The target was the BT-3987-like N-terminal domain-containing protein from an unclassified Pedobacter.

Target sequence: MEIEYYIKEFKMKIYICFLILAGLAFGCKKSEFVLDYSGIKPVMIIPNGNWPSKSPYEPQPSDSLFGVQQLKLYARFSYATPLDKPAKVTFKEDPTILDGYNAKWGTNYKALPAGAYRSATLELDIPAGVRQAFIPVQVFPTQFNGTDDYLIAYTISSAEDQIIGANAKTIVFTIKGQ

Starting minibinder sequence: QLIDLKGVKIHGIEVQEAKGKKDGKKVDLKVYDVFAPNPDNGIPYDLFLIFPKSVSEKEAEKIIIEILKEKFKNQ

Predicted complex (target, then binder):
């Protein structure tokens, strides 16, 4: 329950590569070049974004039909190093995706009912010194009708003056209603 | 859909022009910001690669492919 964010890298041999890969770019760290970062913008993404480009690691629907579910709405930026200041990201719910998703994948999801989920905010500050954070979205299965499966989608709507990654700005959560 | 980069699947590449210094002299650079799937933990790889602007897109692509192939096969 505590350490929710910093995903472990690969552990293979890797011990050496891990130390280098703790959120840093490869191959260019020891370059004889000194980069002027003032002209370079981080790229903000949803790391498991799956629309319209399907991720091979789609978010799994929670299969806990008897417990409170939590969706994690991640944002991550791609940059040489973590920033030394917070990075602000704003999400929006994107209800226009439901019909397109059902049509593309041949599914029959319904919109997640407004009373079945709650988040305190859709604005995320990624803290200084890290690359990734998330907003928790609580899901309340007691509000499900017992027959439908549900979908909710989020899209990055703003990222200050950072670049929003075009193929990784939207996540679709599918949730079994049983 | 993932972008197929000669047999390596990626989420995307963002290319930015940048400035830097080499041995105290100003140089024009390009930054390739590549995000690719990480099969083991669901967090994409972030490759932040810096090239002299004189490196062609084709040469940069070749290097990116080599790095990603090594990453995916040695994992």
């Amino acid at each position: 329950m505590e350490i929710e964010y910093y995903i472990k890298e690969f552990k293979m041999k890797i011990y050496i590569c891990f130390l280098i890969l703790a959120g840093l770019a490869f191959g260019c760290k020891k370059s004889e070049f000194v980069l002027d970062y003032s002209g370079i913008k981080p790229v903000m993404i949803i790391p498991n974004g799956n629309w319209p480009s399907k991720s091979p690691y789609e978010p799994q629907p929670s299969d806990s039909l008897f417990g409170v579910q939590q969706l994690k709405l991640y944002a991550r930026f791609s940059y040489a190093t973590p920033l030394d200041k917070p990075a602000k990201v704003t999400f929006k719910e994107d209800p226009t995706i439901l019909d397109g998703y059902n049509a593309k994948w041949g599914t029959n999801y319904k919109a997640l009912p407004a009373g079945a989920y709650r988040s305190a905010t859709l604005e995320l500050d990624i803290p200084a010194g890290v690359r990734q954070a998330f907003i928790p979205v609580q899901v309340f299965p007691t509000q499900f009708n017992g027959t439908d499966d549900y979908l909710i989608a989020y899209t990055i709507s703003s990222a200050e003056d950072q670049i929003i990654g075009a193929n990784a700005k939207t996540i679709v959560f599918t949730i079994k209603g049983q | 859909q993932l972008i197929d980069l000669k047999g390596v699947k990626i989420h995307g590449i963002e290319v930015q022009e940048a400035k830097g210094k080499k041995d105290g002299k100003k140089v024009d650079l390009k930054v390739y910001d590549v995000f690719a799937p990480n099969p083991d933990n669901g967090i994409p790889y972030d490759l932040f690669l810096i090239f002299p602007k004189s490196v062609s897109e084709k040469e940069a692509e070749k290097i990116i492919i080599e790095i990603l192939k090594e990453k995916f096969k040695n994992q």

Every structure and outcome here was computed, and none was confirmed by experiment.

The first candidate carried Q75→R, at the binder's C-terminus. The starting design had no reliable placement on the target, so the partners of Q75 were unknown. The Q75→R form was predicted to grip the target about as tightly. It could not be placed reliably either, and the starting sequence remained the working design.

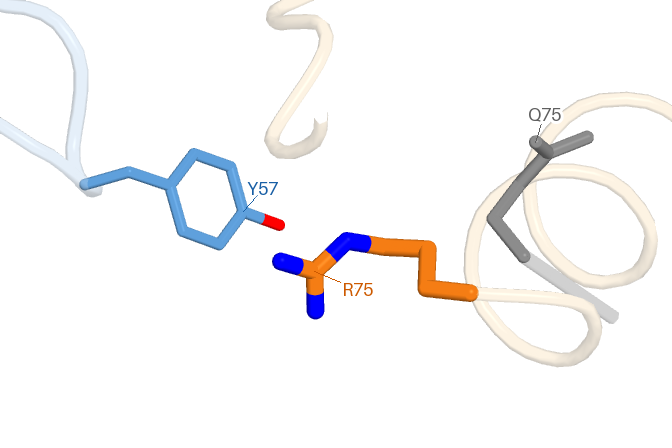
Q75→R beside target Y57, with the old side chain in gray, the new one in orange and target residues in blue. Dashes in these pictures mark polar contacts in a single prediction; a bond that most other predictions lack is treated as absent in the text.

Q16→E + P39→K + P44→H changed a strand residue and two loop prolines, again without known partners. This variant's predicted binding underperformed the working design. Its position stayed uncertain, so no contact explained the decline.

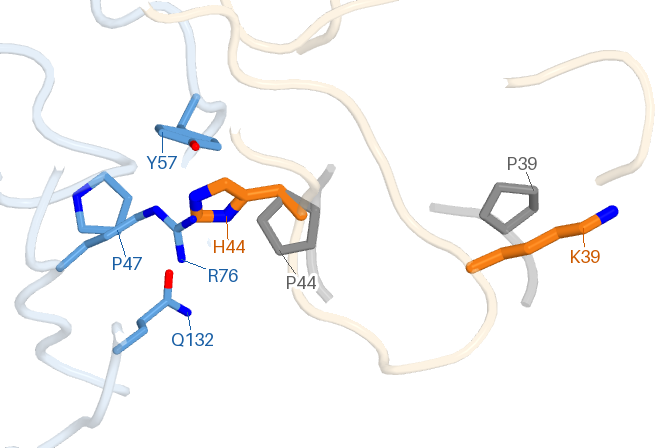
P44→H and P39→K with target P47, Y57, R76 and Q132.

K9→Y replaced a lysine in the binder's second strand. Carrying it, the binder formed a stronger modelled interaction, and this candidate became the working design. The complex now had a defined arrangement, although Y9 only grazed target K54, too little contact to explain the gain.

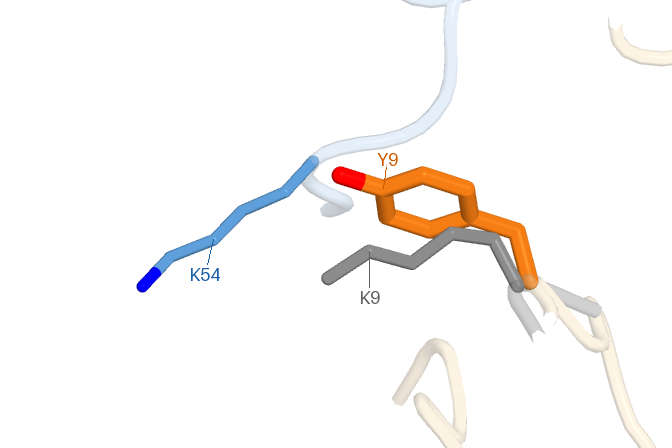
K9→Y beside target K54.

F35→V shrank a third-strand residue that rested against target V43, I45 and S78. The computed verdict was that binding worsened. The binder no longer settled into a reliable position, probably because valine could not cover this largely hydrophobic patch as the ring had.

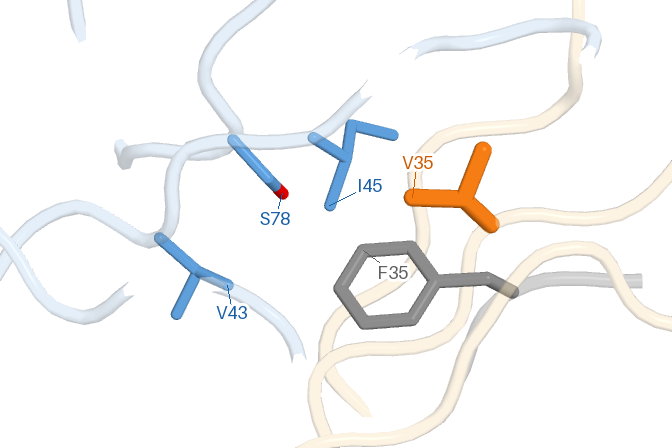
F35→V with target V43, I45 and S78.

Q1→D altered the binder's first residue, whose backbone hydrogen-bonded to target N167. The substitution was predicted to be binding-neutral and was not kept. The bond persisted, as a main-chain contact often can when the side chain changes.

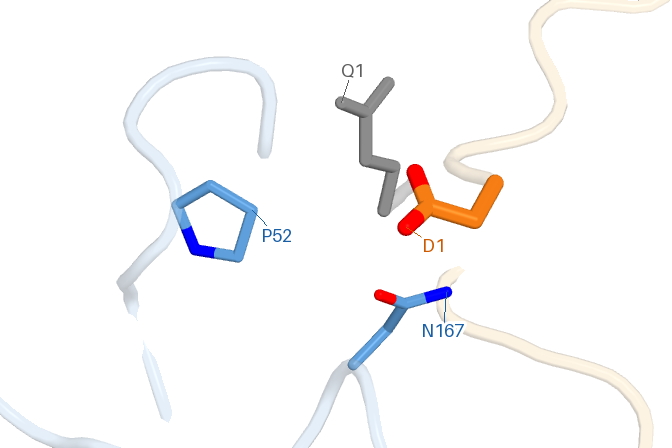
Q1→D with target P52 and N167.

K21→F changed a second-strand residue paired backbone to backbone with target V34. The K21→F form was expected to hold the target about as tightly, and K21 stayed. The pairing survived and the ring found no partner, suggesting that the main chain did the work here.

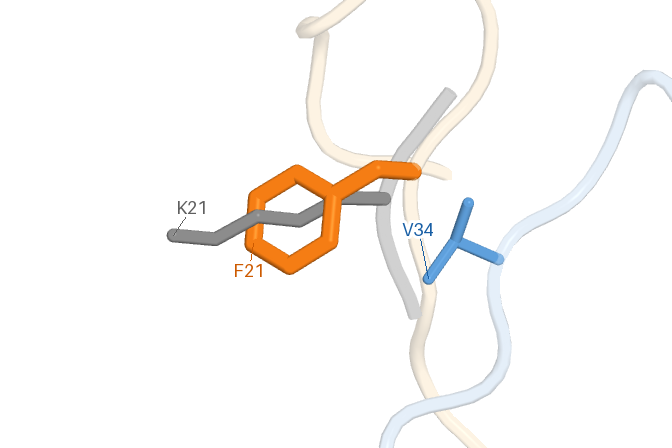
K21→F beside target V34.

K71→R exchanged a helix lysine that formed salt bridges with target E2 and E4. The variant's computed binding fell short of the working design, and its placement became uncertain. Arginine preserved the positive charge, so its larger, flatter tip may have fitted these glutamates less well.

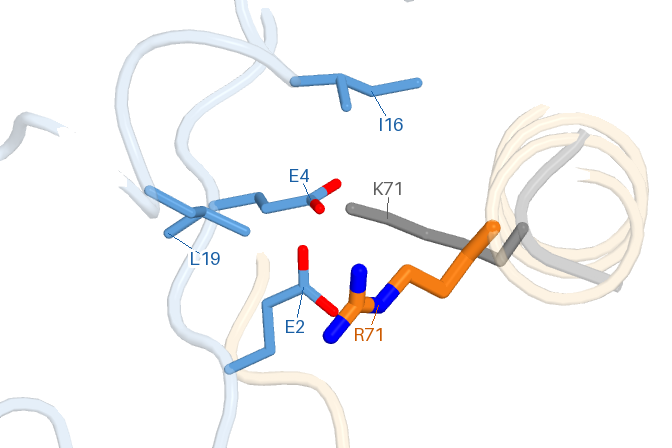
K71→R with target E2, E4, I16 and L19.

L47→Y + I50→K + E66→V altered the fourth strand and the helix. Binder L47 had brushed target E2, E4 and S78, binder I50 had lain against target Y5 and L35, and binder E66 had no lasting partner. The predicted interaction roughly matched that of the working design, which was retained. The binder shifted, and its K50 leaned on target F33 and hydrogen-bonded to that residue's backbone, while its Y47 and V66 made no steady contact. Gains elsewhere, including a bond from binder D46 to target S78, may have offset losses at target S53, Y57 and A80.

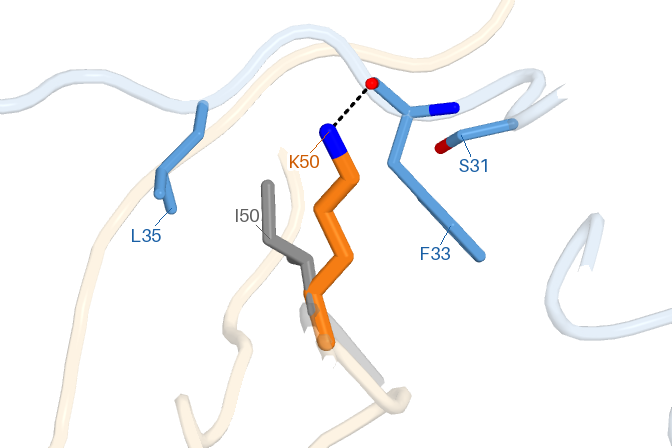
I50→K with target S31, F33 and L35.

Y9→E + F48→I replaced the tyrosine near target K54 and a fourth-strand phenylalanine nestled among target I3, L35, Y37, Y79 and A80, its backbone paired with target E4. The modelled verdict was weaker binding. No dependable arrangement remained, and either lost ring could have been responsible.

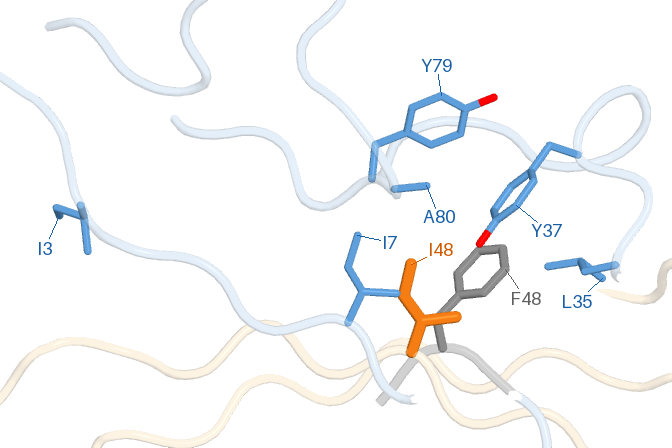
F48→I with target I3, I7, L35, Y37, Y79 and A80.

F48→V changed that same nestled phenylalanine alone. It was a predicted loss for binding, and the binder again lacked a clear position. With Y9 intact, the result suggested that a short, branched side chain could not fill the target's hydrophobic cluster.

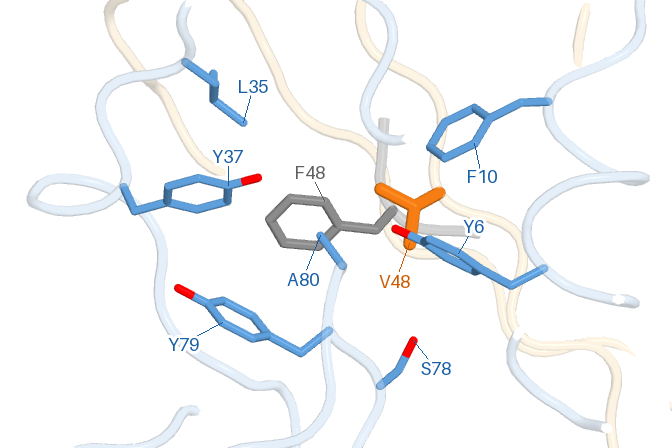
F48→V with target Y6, F10, L35, Y37, S78, Y79 and A80.

Q16→M replaced a second-strand glutamine that touched target K41 and I163 and hydrogen-bonded to the backbone of that lysine. The Q16→M form was predicted to grip far less tightly, and it could not be placed with confidence. Methionine has similar reach but no amide, so the hydrogen bond was probably important.

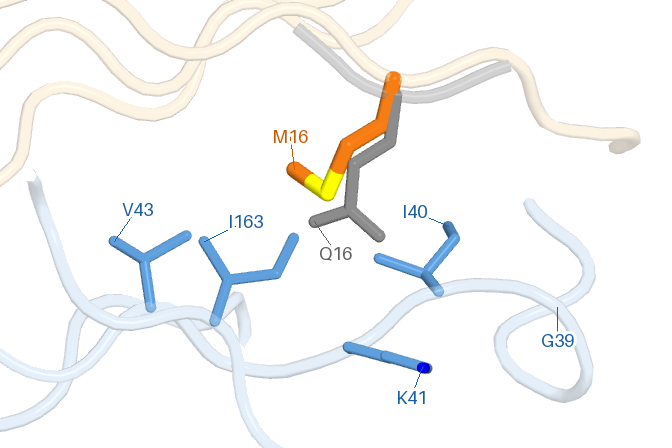
Q16→M with target G39, I40, K41, V43 and I163.

K22→L + Y45→F + I50→V came next. Binder K22 had rested on target F33, the loop residue Y45 had hydrogen-bonded to target E2, and binder I50 had met target Y5 and L35. This variant's predicted binding outperformed the working design, and all three substitutions were carried forward. L22 stayed on target F33, V50 touched target F33 and L35, and F45 had no steady partner. Binder D23 and D46 gained hydrogen bonds to the target's E32 backbone and S78, respectively. A more hydrophobic setting for target F33 may have helped, but no substitution was tested alone.

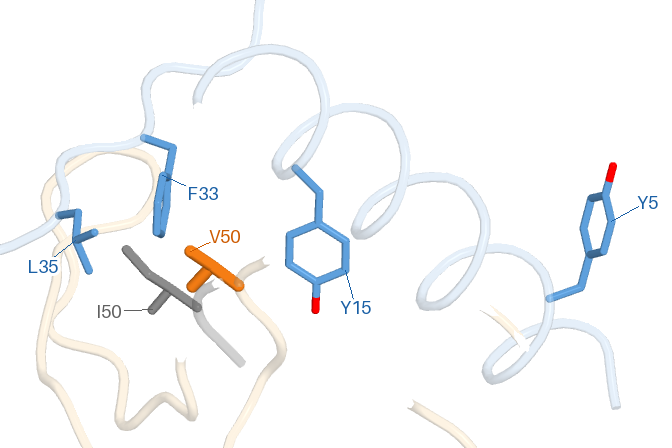
I50→V with target Y5, Y15, F33 and L35.

K19→R changed a second-strand residue whose backbone paired with that of target D36. With it, the binder's computed interaction was on a par with the working design, so K19 stayed. The binder shifted and its Y9 reached target S55, but the pairing held, again suggesting a main-chain role.

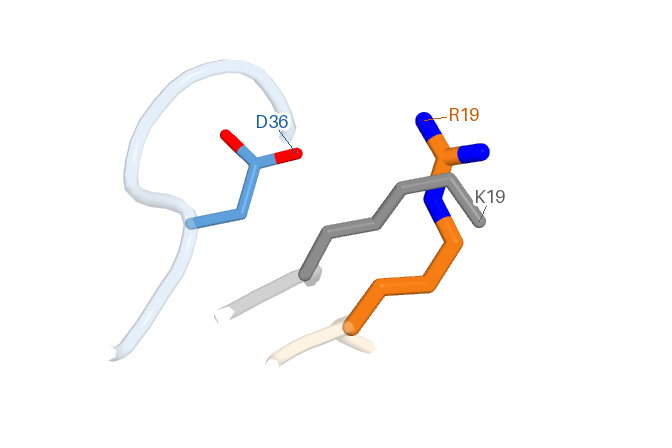
K19→R beside target D36.

L49→V + V50→L swapped fourth-strand neighbours, of which only V50 had steady partners, target F33 and L35. The predicted verdict was steady binding, and the swap was not adopted. L50 kept those partners, V49 skimmed target Y6, and binder Y9 settled against target K54 and S55. Position 50 apparently tolerated some variation in size.

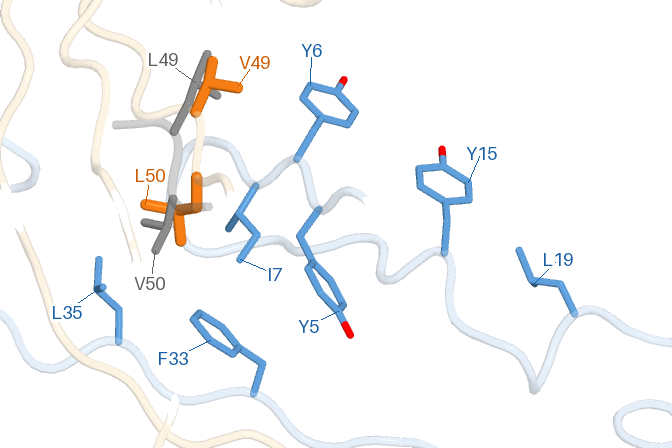
L49→V + V50→L with target Y5, Y6, I7, Y15, L19, F33 and L35.

L22→F enlarged the second-strand residue lying on target F33. It was computed to be a loss for binding. The ring touched both target F18 and F33, but the binder moved. Despite new contacts with target R76 and P47, it lost the backbone pairing with target D36 and some packing against target V43 and I163. The local gain seemed to come at the expense of the fit along the strand.

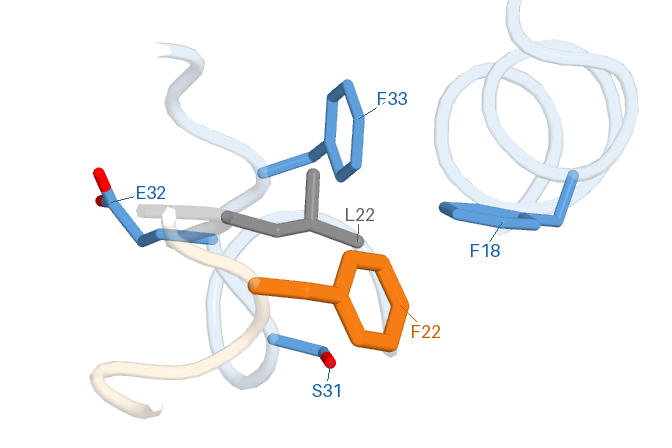
L22→F with target F18, S31, E32 and F33.

E14→W + D33→N removed two acidic side chains from the second and third strands. Binder E14 had touched target V43 and I163 and bonded to the target's A166 backbone, while binder D33 had touched target V43 and bonded to target S78. This form was predicted to grip more tightly and became the working design. W14 spread over target V43, I45, G165 and A168 and kept the A166 bond, while N33 stayed on target V43 and bonded to the S78 backbone. The binder shifted, adding contacts with target I46, P47 and Y57. Better coverage of a nonpolar patch and less charge beside it were both plausible reasons, but they could not be separated.

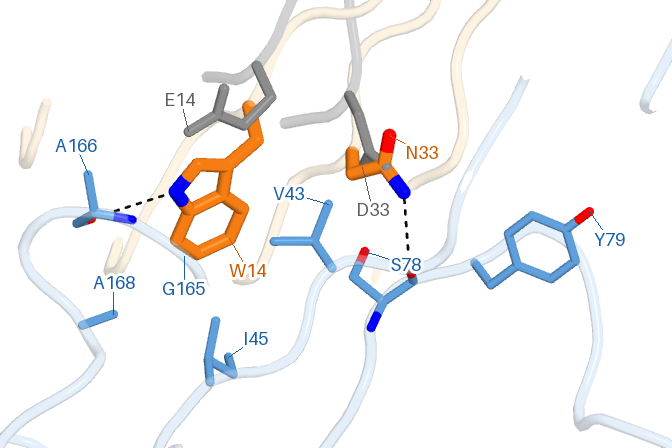
E14→W + D33→N with target V43, I45, S78, Y79, G165, A166 and A168.

F48→M replaced the ring now surrounded by target L35, Y37, I40, Y79 and A80. The variant's modelled binding trailed the working design. M48 paired its backbone with target E4 but retained only Y37 and A80 from that cluster, and binder Y9 and P39 lost contact with target Y57. A flexible hydrophobic chain appeared unable to stand in for the broad ring.

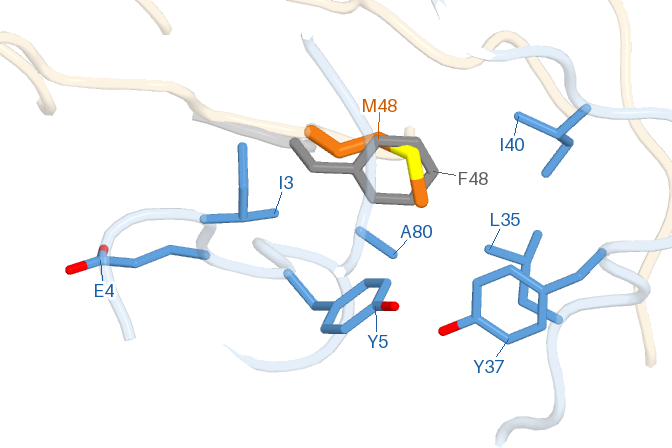
F48→M with target I3, E4, Y5, L35, Y37, I40 and A80.

L29→V shortened a third-strand residue touching target F33. Carrying it, the binder formed a predicted interaction about equal to that of the working design, and L29 was retained. V29 still reached target F33. Added packing elsewhere on target L35 and F33 may have balanced lost contacts with target A166 and Y6.

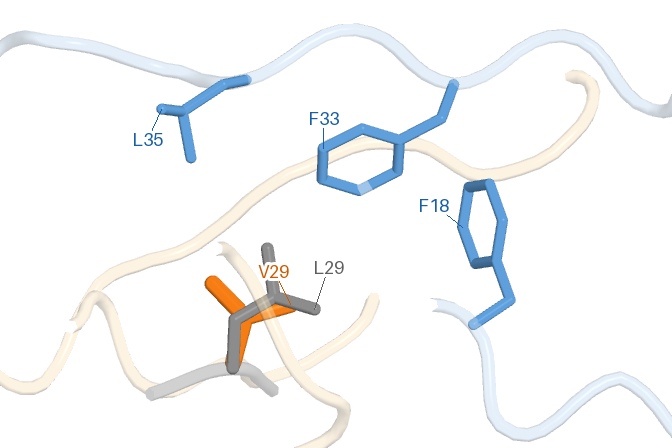
L29→V with target F18, F33 and L35.

The best design overall combined K9→Y + E14→W + K22→L + D33→N + Y45→F + I50→V. It had a confidently modelled interface and was predicted to bind far better than the start.

Final sequence: QLIDLKGVYIHGIWVQEAKGKLDGKKVDLKVYNVFAPNPDNGIPFDLFLVFPKSVSEKEAEKIIIEILKEKFKNQ

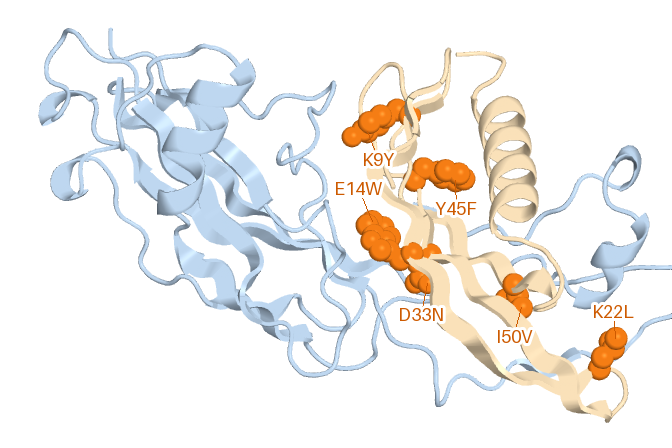
The final complex, with the target in pale blue, the binder in pale orange and the side chains changed from the start as orange spheres.

For this target, the predictions favored aromatic rings on the hydrophobic patches: binder F48 against target L35, Y37, I40, Y79 and A80, and binder F35 against target I45, P47 and R76. They also favored an amide at binder position 16, bonded to the target's K41 backbone, and tyrosine over lysine at position 9. Binder W14 and N33 were favored as a pair around target V43, and binder L22, F45 and V50 as a group. Binder positions 1, 19 and 21 bonded through their backbones and tolerated the side chains tried, while positions 29 and 50 also allowed some variation. The changes to avoid, by these predictions, were replacing the ring at binder position 35 or 48 with an aliphatic chain, removing the amide at 16, enlarging L22 to phenylalanine and exchanging K71 for arginine.